A minibinder against a PilZ domain-containing protein

The binder covered two patches on a PilZ domain-containing protein from unclassified Desulfobulbaceae: an exposed sheet edge, which paired with the binder's strand, and a surface of strands and loops, which lay against its second and third helices. All structures and binding effects described here were computed, and none was measured.

Target sequence: MQTIKTHVHSDGTTTITCPVCSRLKRTTVATLKHEKHVLKVRCSCKSIFRVLLDYRSHYRKDVSLSGTYKTLYQYDQCKGVMQITNISAGGLQYHVIGLNRLHPGSILDLDFHLDDKQRSPIKKQALVCYVHSNVVGCEFVDQGDSDRALSFYLRL

Starting binder, 87 residues: SFLLAHLFLNAIQQGFEVVEVEGAPSKEEIERFLKRAKRTLAYLEKKNDPKDKPLIKFLKRRIKKVEKQLKMIEEIEKEMEKEKSKQ

Computed backbone of the complex, before any changes:
């Protein structure tokens, strides 16, 4: 069974092309998650294939950075050490060191340094998008503010 | 989940049939996200700190997008119940 990859645009549109008969369909899918989704699809030519939906709209840099996280509010109190494994202009993914009590929908304060020459400090608020075991994915709260150090870091 | 498969049927009906969906959020996960996000928004609005204004705007926008997705799920569920009653 073949697997094709396709990007999901920010408006939810994507294109699915049959790997056997080259039939093409532009369609709309859900836009909530930062995770990849897999569809098992049957084409009218009777072929069955898997479609990996990639919702990431930004280049993601593989990294190994340490930092801290904490939830912003008392009713949602969690804090700890994080190990960041990839980062983009719009968010990051990290592993919680120790017990993970985070929930999607929480707002975090993130505090970490880049591994550039300047050891640039980064402080960001982020929305937790998904939690799977100790893995956390989050989206930066970013309203017209671009972090110049992070933008430069991602271009290297 | 069969609900998530029906979420995508409306988008792929001409020439493709979705037979299985993996990794998509369930309706329950979306509802839990909304409950938590709305609790956070209510707290921020009660606190009314000018420094939180960009976060409030961001959160309102995100909640609105997710509510649209939940509405689409509910419409698909309704259409599925309608199809079952015809059989």
């Amino acid at each position: 069974m073949q697997t094709i990859k396709t990007h999901v645009h920010s408006d939810g549109t994507t294109t699915i092309t049959c790997p056997v008969c080259s039939r093409l369909k532009r369609t709309t899918v859900a836009t909530l998650k930062h995770e990849k989704h897999v569809l098992k699809v049957r084409c009218s030519c009777k072929s069955i294939f898997r479609v990996l939906l990639d919702y990431r709209s930004h280049y993601r840099k593989d990294v190994s950075l340490s930092g801290t996280y904490k939830t912003l509010y008392q009713y949602d109190q969690c804090k700890g050490v994080m190990q960041i494994t990839n980062i983009s202009a719009g968010g990051l993914q990290y592993h919680v060191i120790g017990l993970n009590r985070l929930h999607p929908g929480s707002i975090l304060d993130l505090d970490f340094h880049l591994d550039d020459k300047q050891r640039s400090p980064i402080k960001k608020q982020a929305l937790v998008c998904y939690v799977h075991s100790n893995v956390v994915g989050c989206e930066f709260v970013d309203q017209g503010d671009s972090d110049r150090a992070l933008s430069f870091y991602l271009r290297l | 989940s069969f609900l998530l498969a029906h979420l995508f049927l409306n988008a792929i009906q001409q020439g493709f049939e979705v037979v299985e969906v993996e990794g998509a959020p369930s309706k329950e996960e979306i509802e839990r996200f909304l409950k938590r996000a709305k609790r956070t928004l209510a707290y921020l609005e009660k606190k009314n700190d000018p420094k939180d204004k960009p976060l409030i705007k961001f959160l309102k926008r995100r909640i609105k997008k997710v509510e649209k997705q939940l509405k689409m799920i509910e419409e698909i569920e309704k259409e599925m119940e309608k199809e079952k009653s015809k059989q």

Each trial was made on the best design up to that point, called the parent sequence.

Trial 1. P54K replaced a proline in the binder's third helix that had no lasting contact with the target. Predicted recognition improved over the parent sequence, and the replacement was kept. Lys54 formed a salt bridge with target Asp142. That charge pair probably helped, although removing a proline may also have steadied the helix.

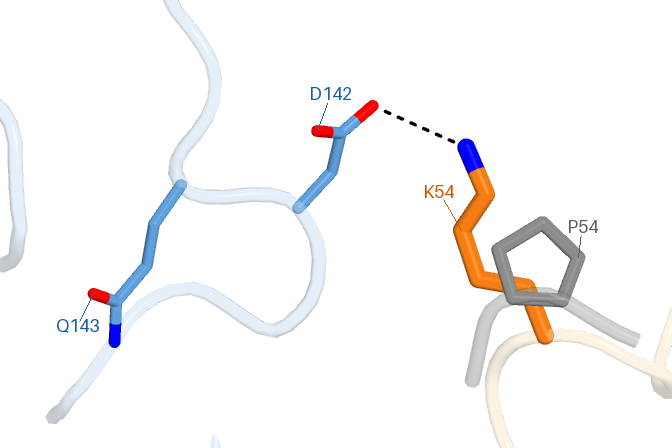
P54K beside target Asp142 and Gln143, with the old side chain gray, the new one orange and target residues blue. Throughout, dashed lines are the polar contacts of just the one model drawn; the discussion ignores those that don't recur across predictions.

Trial 2. A37G removed a second-helix methyl group that grazed target Gly105. The binder was predicted to bind worse, and the parent sequence stayed. Gly37 made no steady contact, and binder Arg36 lost its packing against target Ser106. Glycine's flexibility may have loosened this stretch of helix.

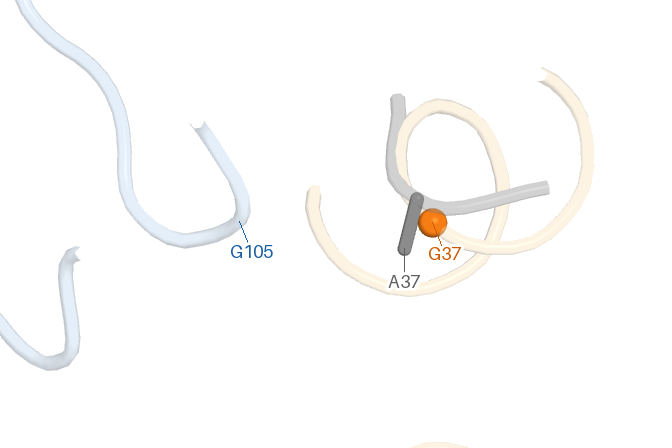
A37G beside target Gly105.

Trial 3. E17Q neutralized a strand glutamate that held target Arg42 through both a backbone hydrogen bond and a salt bridge. The variant was modelled as about equally effective and was not adopted. Gln17 retained only the backbone bond, suggesting that the salt bridge contributed little.

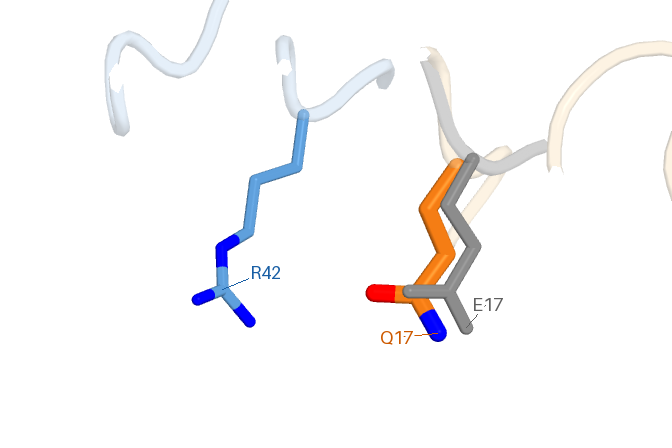
E17Q beside target Arg42.

Trial 4. P25M+L55Q changed a loop proline with no steady contact in the parent sequence and a third-helix leucine resting on target Ile107 and Val141. Computed association was disfavored, and the pair was dropped. Met25 brushed target Leu32 and Cys129, while Gln55 traded the leucine's packing for a hydrogen bond to target Gln125. Binder Arg36 and Arg39 also lost packing. Uncovering the hydrophobic patch was a plausible cause, but neither replacement was tested alone.

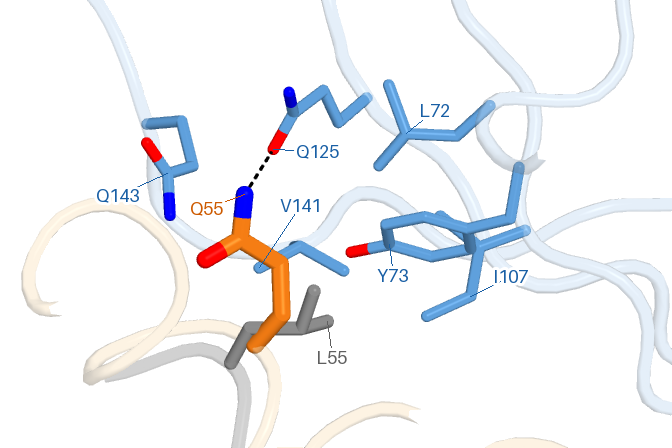
L55Q among target Ile107, Gln125 and Val141.

Trial 5. Y43R replaced a second-helix tyrosine lying against target Tyr73. The sequence bound with essentially unchanged predicted tightness and was not kept. Arg43 touched target Tyr73 and Tyr75 and hydrogen-bonded to the Tyr73 backbone, but binder Arg39 and Thr40 gave up interactions with that same Tyr75. Gains and losses may have cancelled.

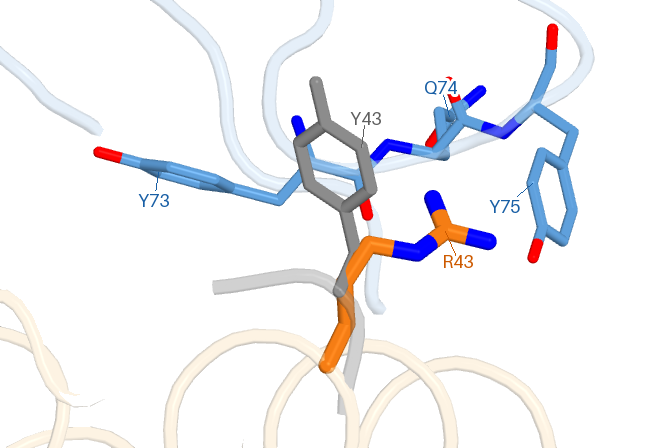
Y43R beside target Tyr73, Gln74 and Tyr75.

Trial 6. V21I+A24Y enlarged a strand valine touching target Leu39 and a loop alanine whose backbone hydrogen-bonded to target His37. Predicted recognition roughly equalled that of the parent sequence, which was retained. Ile21 still met target Leu39, and Tyr24 lay against target Leu32 and His37 without the hydrogen bond. The added bulk apparently brought no net benefit.

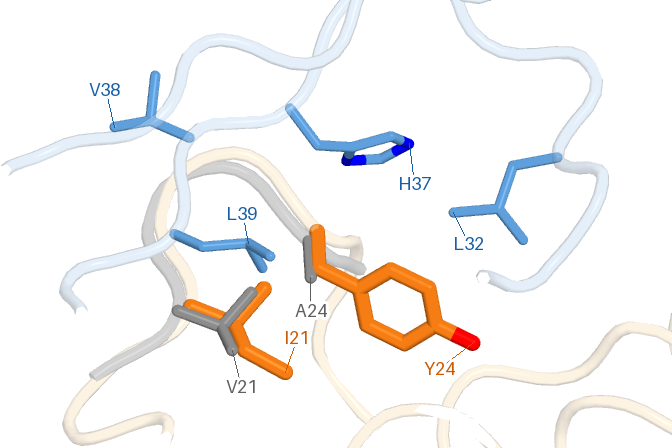
V21I+A24Y near target Leu32, His37 and Leu39.

Trial 7. V66F put an aromatic ring where a third-helix valine just reached target Leu32. The binder was expected to bind worse, so the replacement was discarded. Phe66 found no stable partner on the target, and binder Glu22 lost its packing on target Val38. These small contact changes did not clearly explain the decline.

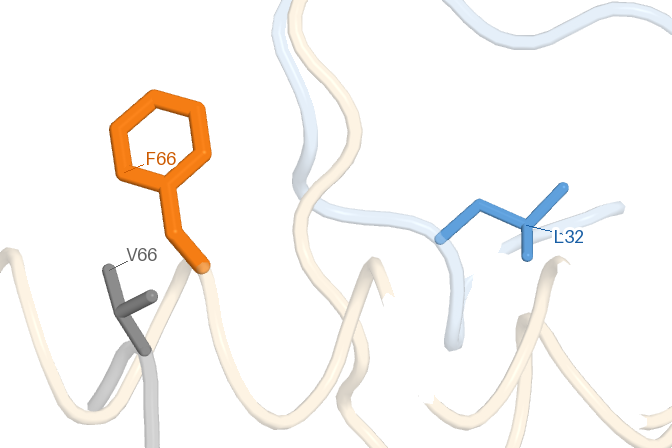
V66F near target Leu32.

Trial 8. A11Q lengthened a first-helix residue that had no persistent target contact. The variant was predicted to be about as effective as the parent sequence and was set aside. Gln11 hydrogen-bonded to target Thr27. Polar groups must give up water to pair, so the new bond may only have repaid that cost.

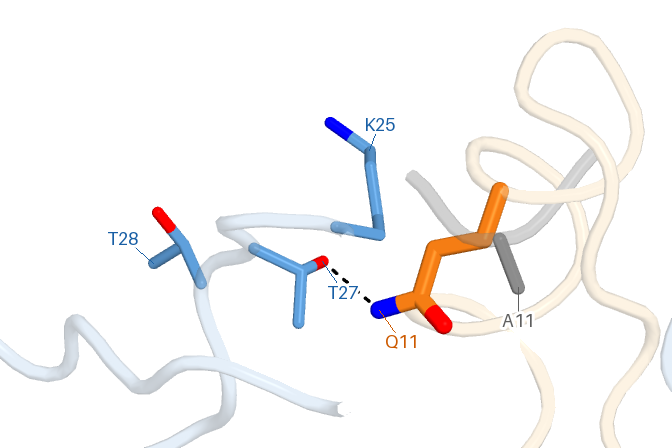
A11Q near target Lys25, Thr27 and Thr28.

Trial 9. F16R+E20V altered two strand positions. Binder Phe16 had nestled among target Cys18, Arg23, Lys25, Val41, Cys43 and Phe49, while binder Glu20 leaned on target Lys40 and paired with its backbone. Computed association was strongly disfavored, and both were rejected. The variant could not be placed reliably on the target, leaving its contacts unknown. Arginine probably suited a hydrophobic pocket with basic neighbors poorly, though E20V may have contributed.

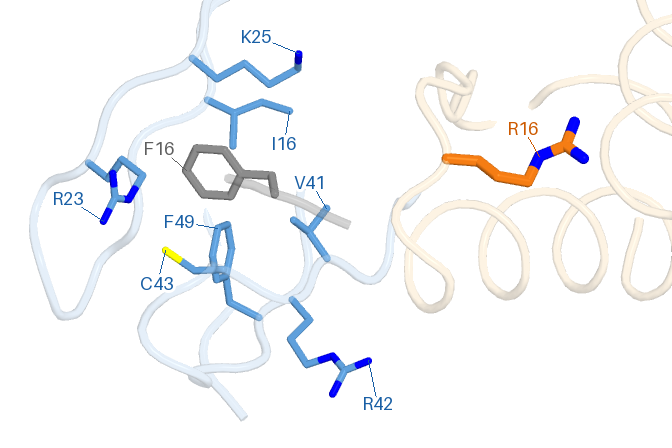
F16R, with the variant laid onto the earlier design's pose, among target Arg23, Lys25, Val41 and Phe49.

Trial 10. V19L+A24I+A37M+T40N involved both patches. Binder Val19 had contacted target Lys40 and Arg42, and binder Ala24 had bonded to target His37. In the second helix, Ala37 had grazed target Gly105, and Thr40 had engaged target Tyr73 and Tyr75. The sequence was predicted to bind far more tightly and became the parent sequence. Leu19 kept its backbone pairing and extended to target Val41 and Ile48, Ile24 rested on target His37, and Met37 reached target Leu127. Asn40 preserved the tyrosine contacts, adding packing on target Ile107 and a hydrogen bond to the target Gly105 backbone. Fuller packing probably outweighed a lost salt bridge between binder Glu22 and target Arg50, but no single replacement could be credited.

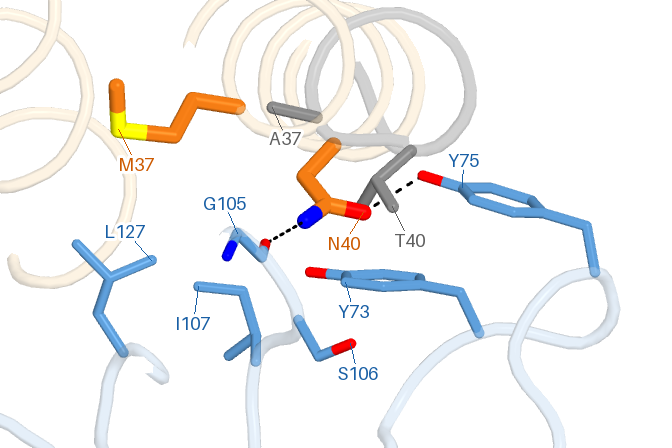
A37M+T40N among target Tyr73, Tyr75, Gly105, Ile107 and Leu127.

Trial 11. E17D shortened the strand glutamate paired with target Arg42. The binder was predicted to bind about equally well, and the glutamate stayed. Asp17 lost the salt bridge but held the backbone hydrogen bond. As with glutamine, the main chain seemed to matter more here than the charge pair.

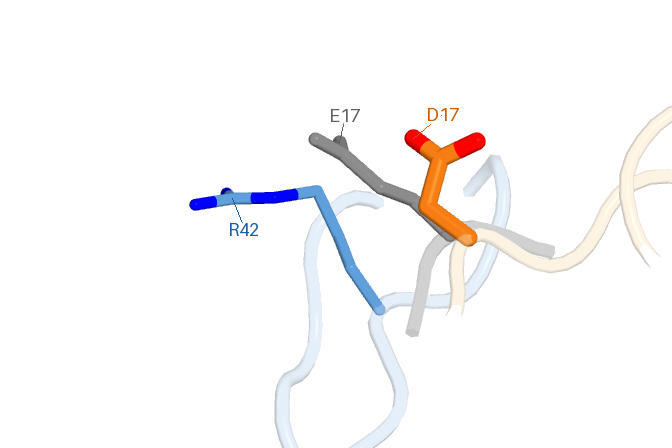
E17D beside target Arg42.

Trial 12. F16Y+L19I+L55K+F58E changed the pocket phenylalanine, the nearby strand leucine, and two third-helix residues that together covered target Ile107, Leu127, Glu139 and Val141. The variant was modelled as a much weaker binder and was dropped. Tyr16 stayed in the pocket, bonding to the backbone of target Ile16, and Ile19 kept the leucine's contacts. Lys55 bonded to target Gln125 but left target Ile107, Glu58 disengaged, and binder Lys54 lost its salt bridge. Charges on a largely hydrophobic surface, including an acid near target Glu139, were the likeliest cause, although their effect was not isolated.

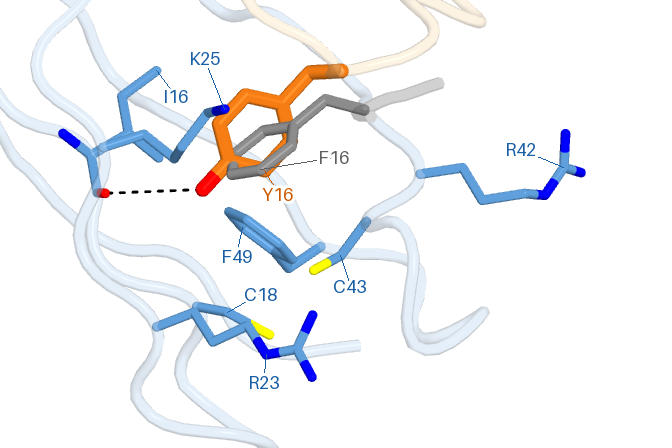
F16Y among target Ile16, Lys25, Cys43 and Phe49.

Trial 13. H6T+V21T+Q69F+M72Y replaced binder His6 and Met72, both skimming target Thr28, along with the strand valine on target Leu39 and a third-helix glutamine bonded to the target Thr31 backbone. Predicted association was about on par with the parent sequence, which remained. Thr6 had no steady contact and Thr21 still touched target Leu39. Both new rings met target Ala30, with Phe69 also reaching target Leu32. Packing lost by binder Leu3, Asn10 and Pro25 may have offset these additions.

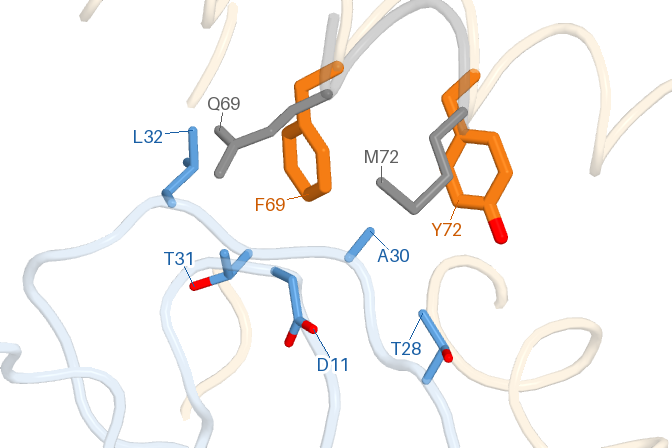
Q69F+M72Y near target Thr28, Ala30, Thr31 and Leu32.

Trial 14. Y43E+L44A replaced two second-helix neighbors that both leaned on target Tyr73. The sequence bound more tightly in the prediction, and both replacements were carried forward. Glu43 lay against target Tyr73 and Tyr75, Ala44 only brushed the former, and binder Asn40 gained packing on the latter. Smaller side chains may have let the helix settle against this loop, but the contacts explained the gain only partly, since Arg43 had also reached both tyrosines without benefit.

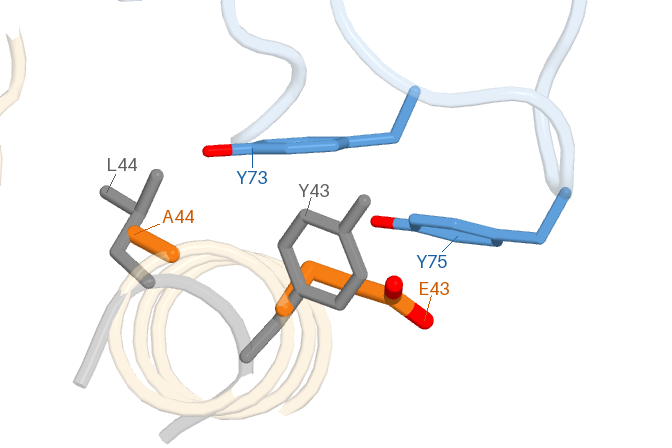
Y43E+L44A beside target Tyr73 and Tyr75.

Trial 15. F16E+E17V+L19E+L55E put glutamates in place of the pocket phenylalanine, the strand leucine on target Val41 and Ile48, and the helical leucine on target Ile107 and Val141, and removed the acidic partner of target Arg42. Computed association was heavily disfavored, and the parent sequence stood. The binder shifted: Glu16 and Glu19 had no steady contacts, Val17 and Glu55 made only glancing ones, and backbone pairing along the target edge was lost. Charging several hydrophobic anchors at once probably removed what held the strand in register.

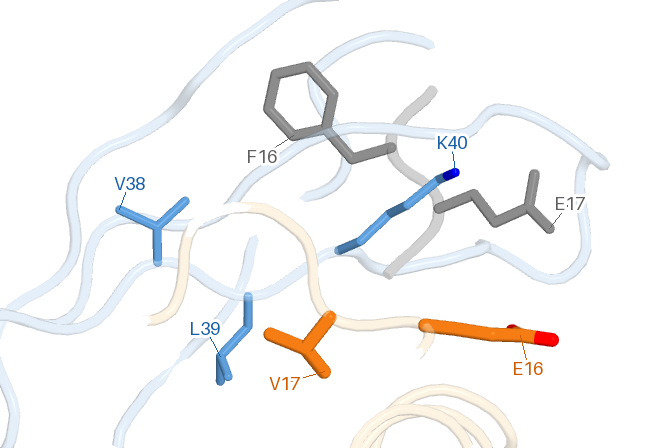
F16E+E17V, with the old binder laid onto the new pose, near target Val38, Leu39 and Lys40.

The best design overall carried V19L+A24I+A37M+T40N+Y43E+L44A+P54K. It was predicted to bind far better than the starting binder, and its interface was modelled with confidence.

Final sequence: SFLLAHLFLNAIQQGFEVLEVEGIPSKEEIERFLKRMKRNLAEAEKKNDPKDKKLIKFLKRRIKKVEKQLKMIEEIEKEMEKEKSKQ

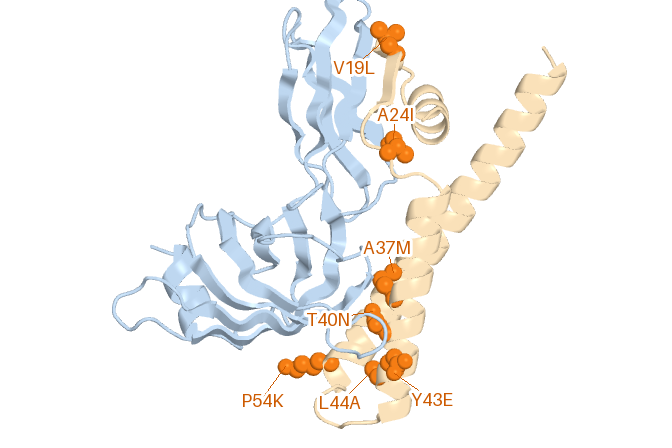
The final complex, with the target pale blue, the binder pale orange and side chains that differ from the start as orange spheres.

At the sheet edge, the predictions favored a binder backbone paired with target Val38, Lys40, Arg42 and Ser44, supported by hydrophobic side chains: phenylalanine at binder position 16, in the pocket around target Val41 and Phe49, and leucine at 19. Binder position 17 tolerated losing its salt bridge.

On the other patch, they favored nonpolar residues at binder positions 37, 55 and 58 over target Ile107, Leu127 and Val141, and lysine at 54 opposite target Asp142. Binder Asn40, Glu43 and Ala44 suited the target's tyrosine loop, although these, like binder Leu19, Ile24 and Met37, were introduced only in combinations. The predictions argued against glycine at binder position 37, phenylalanine at 66, and combinations placing charged or strongly polar side chains at 16, 19, 55 or 58. Extra hydrogen bonds or aromatic rings at the margins brought no clear predicted gain.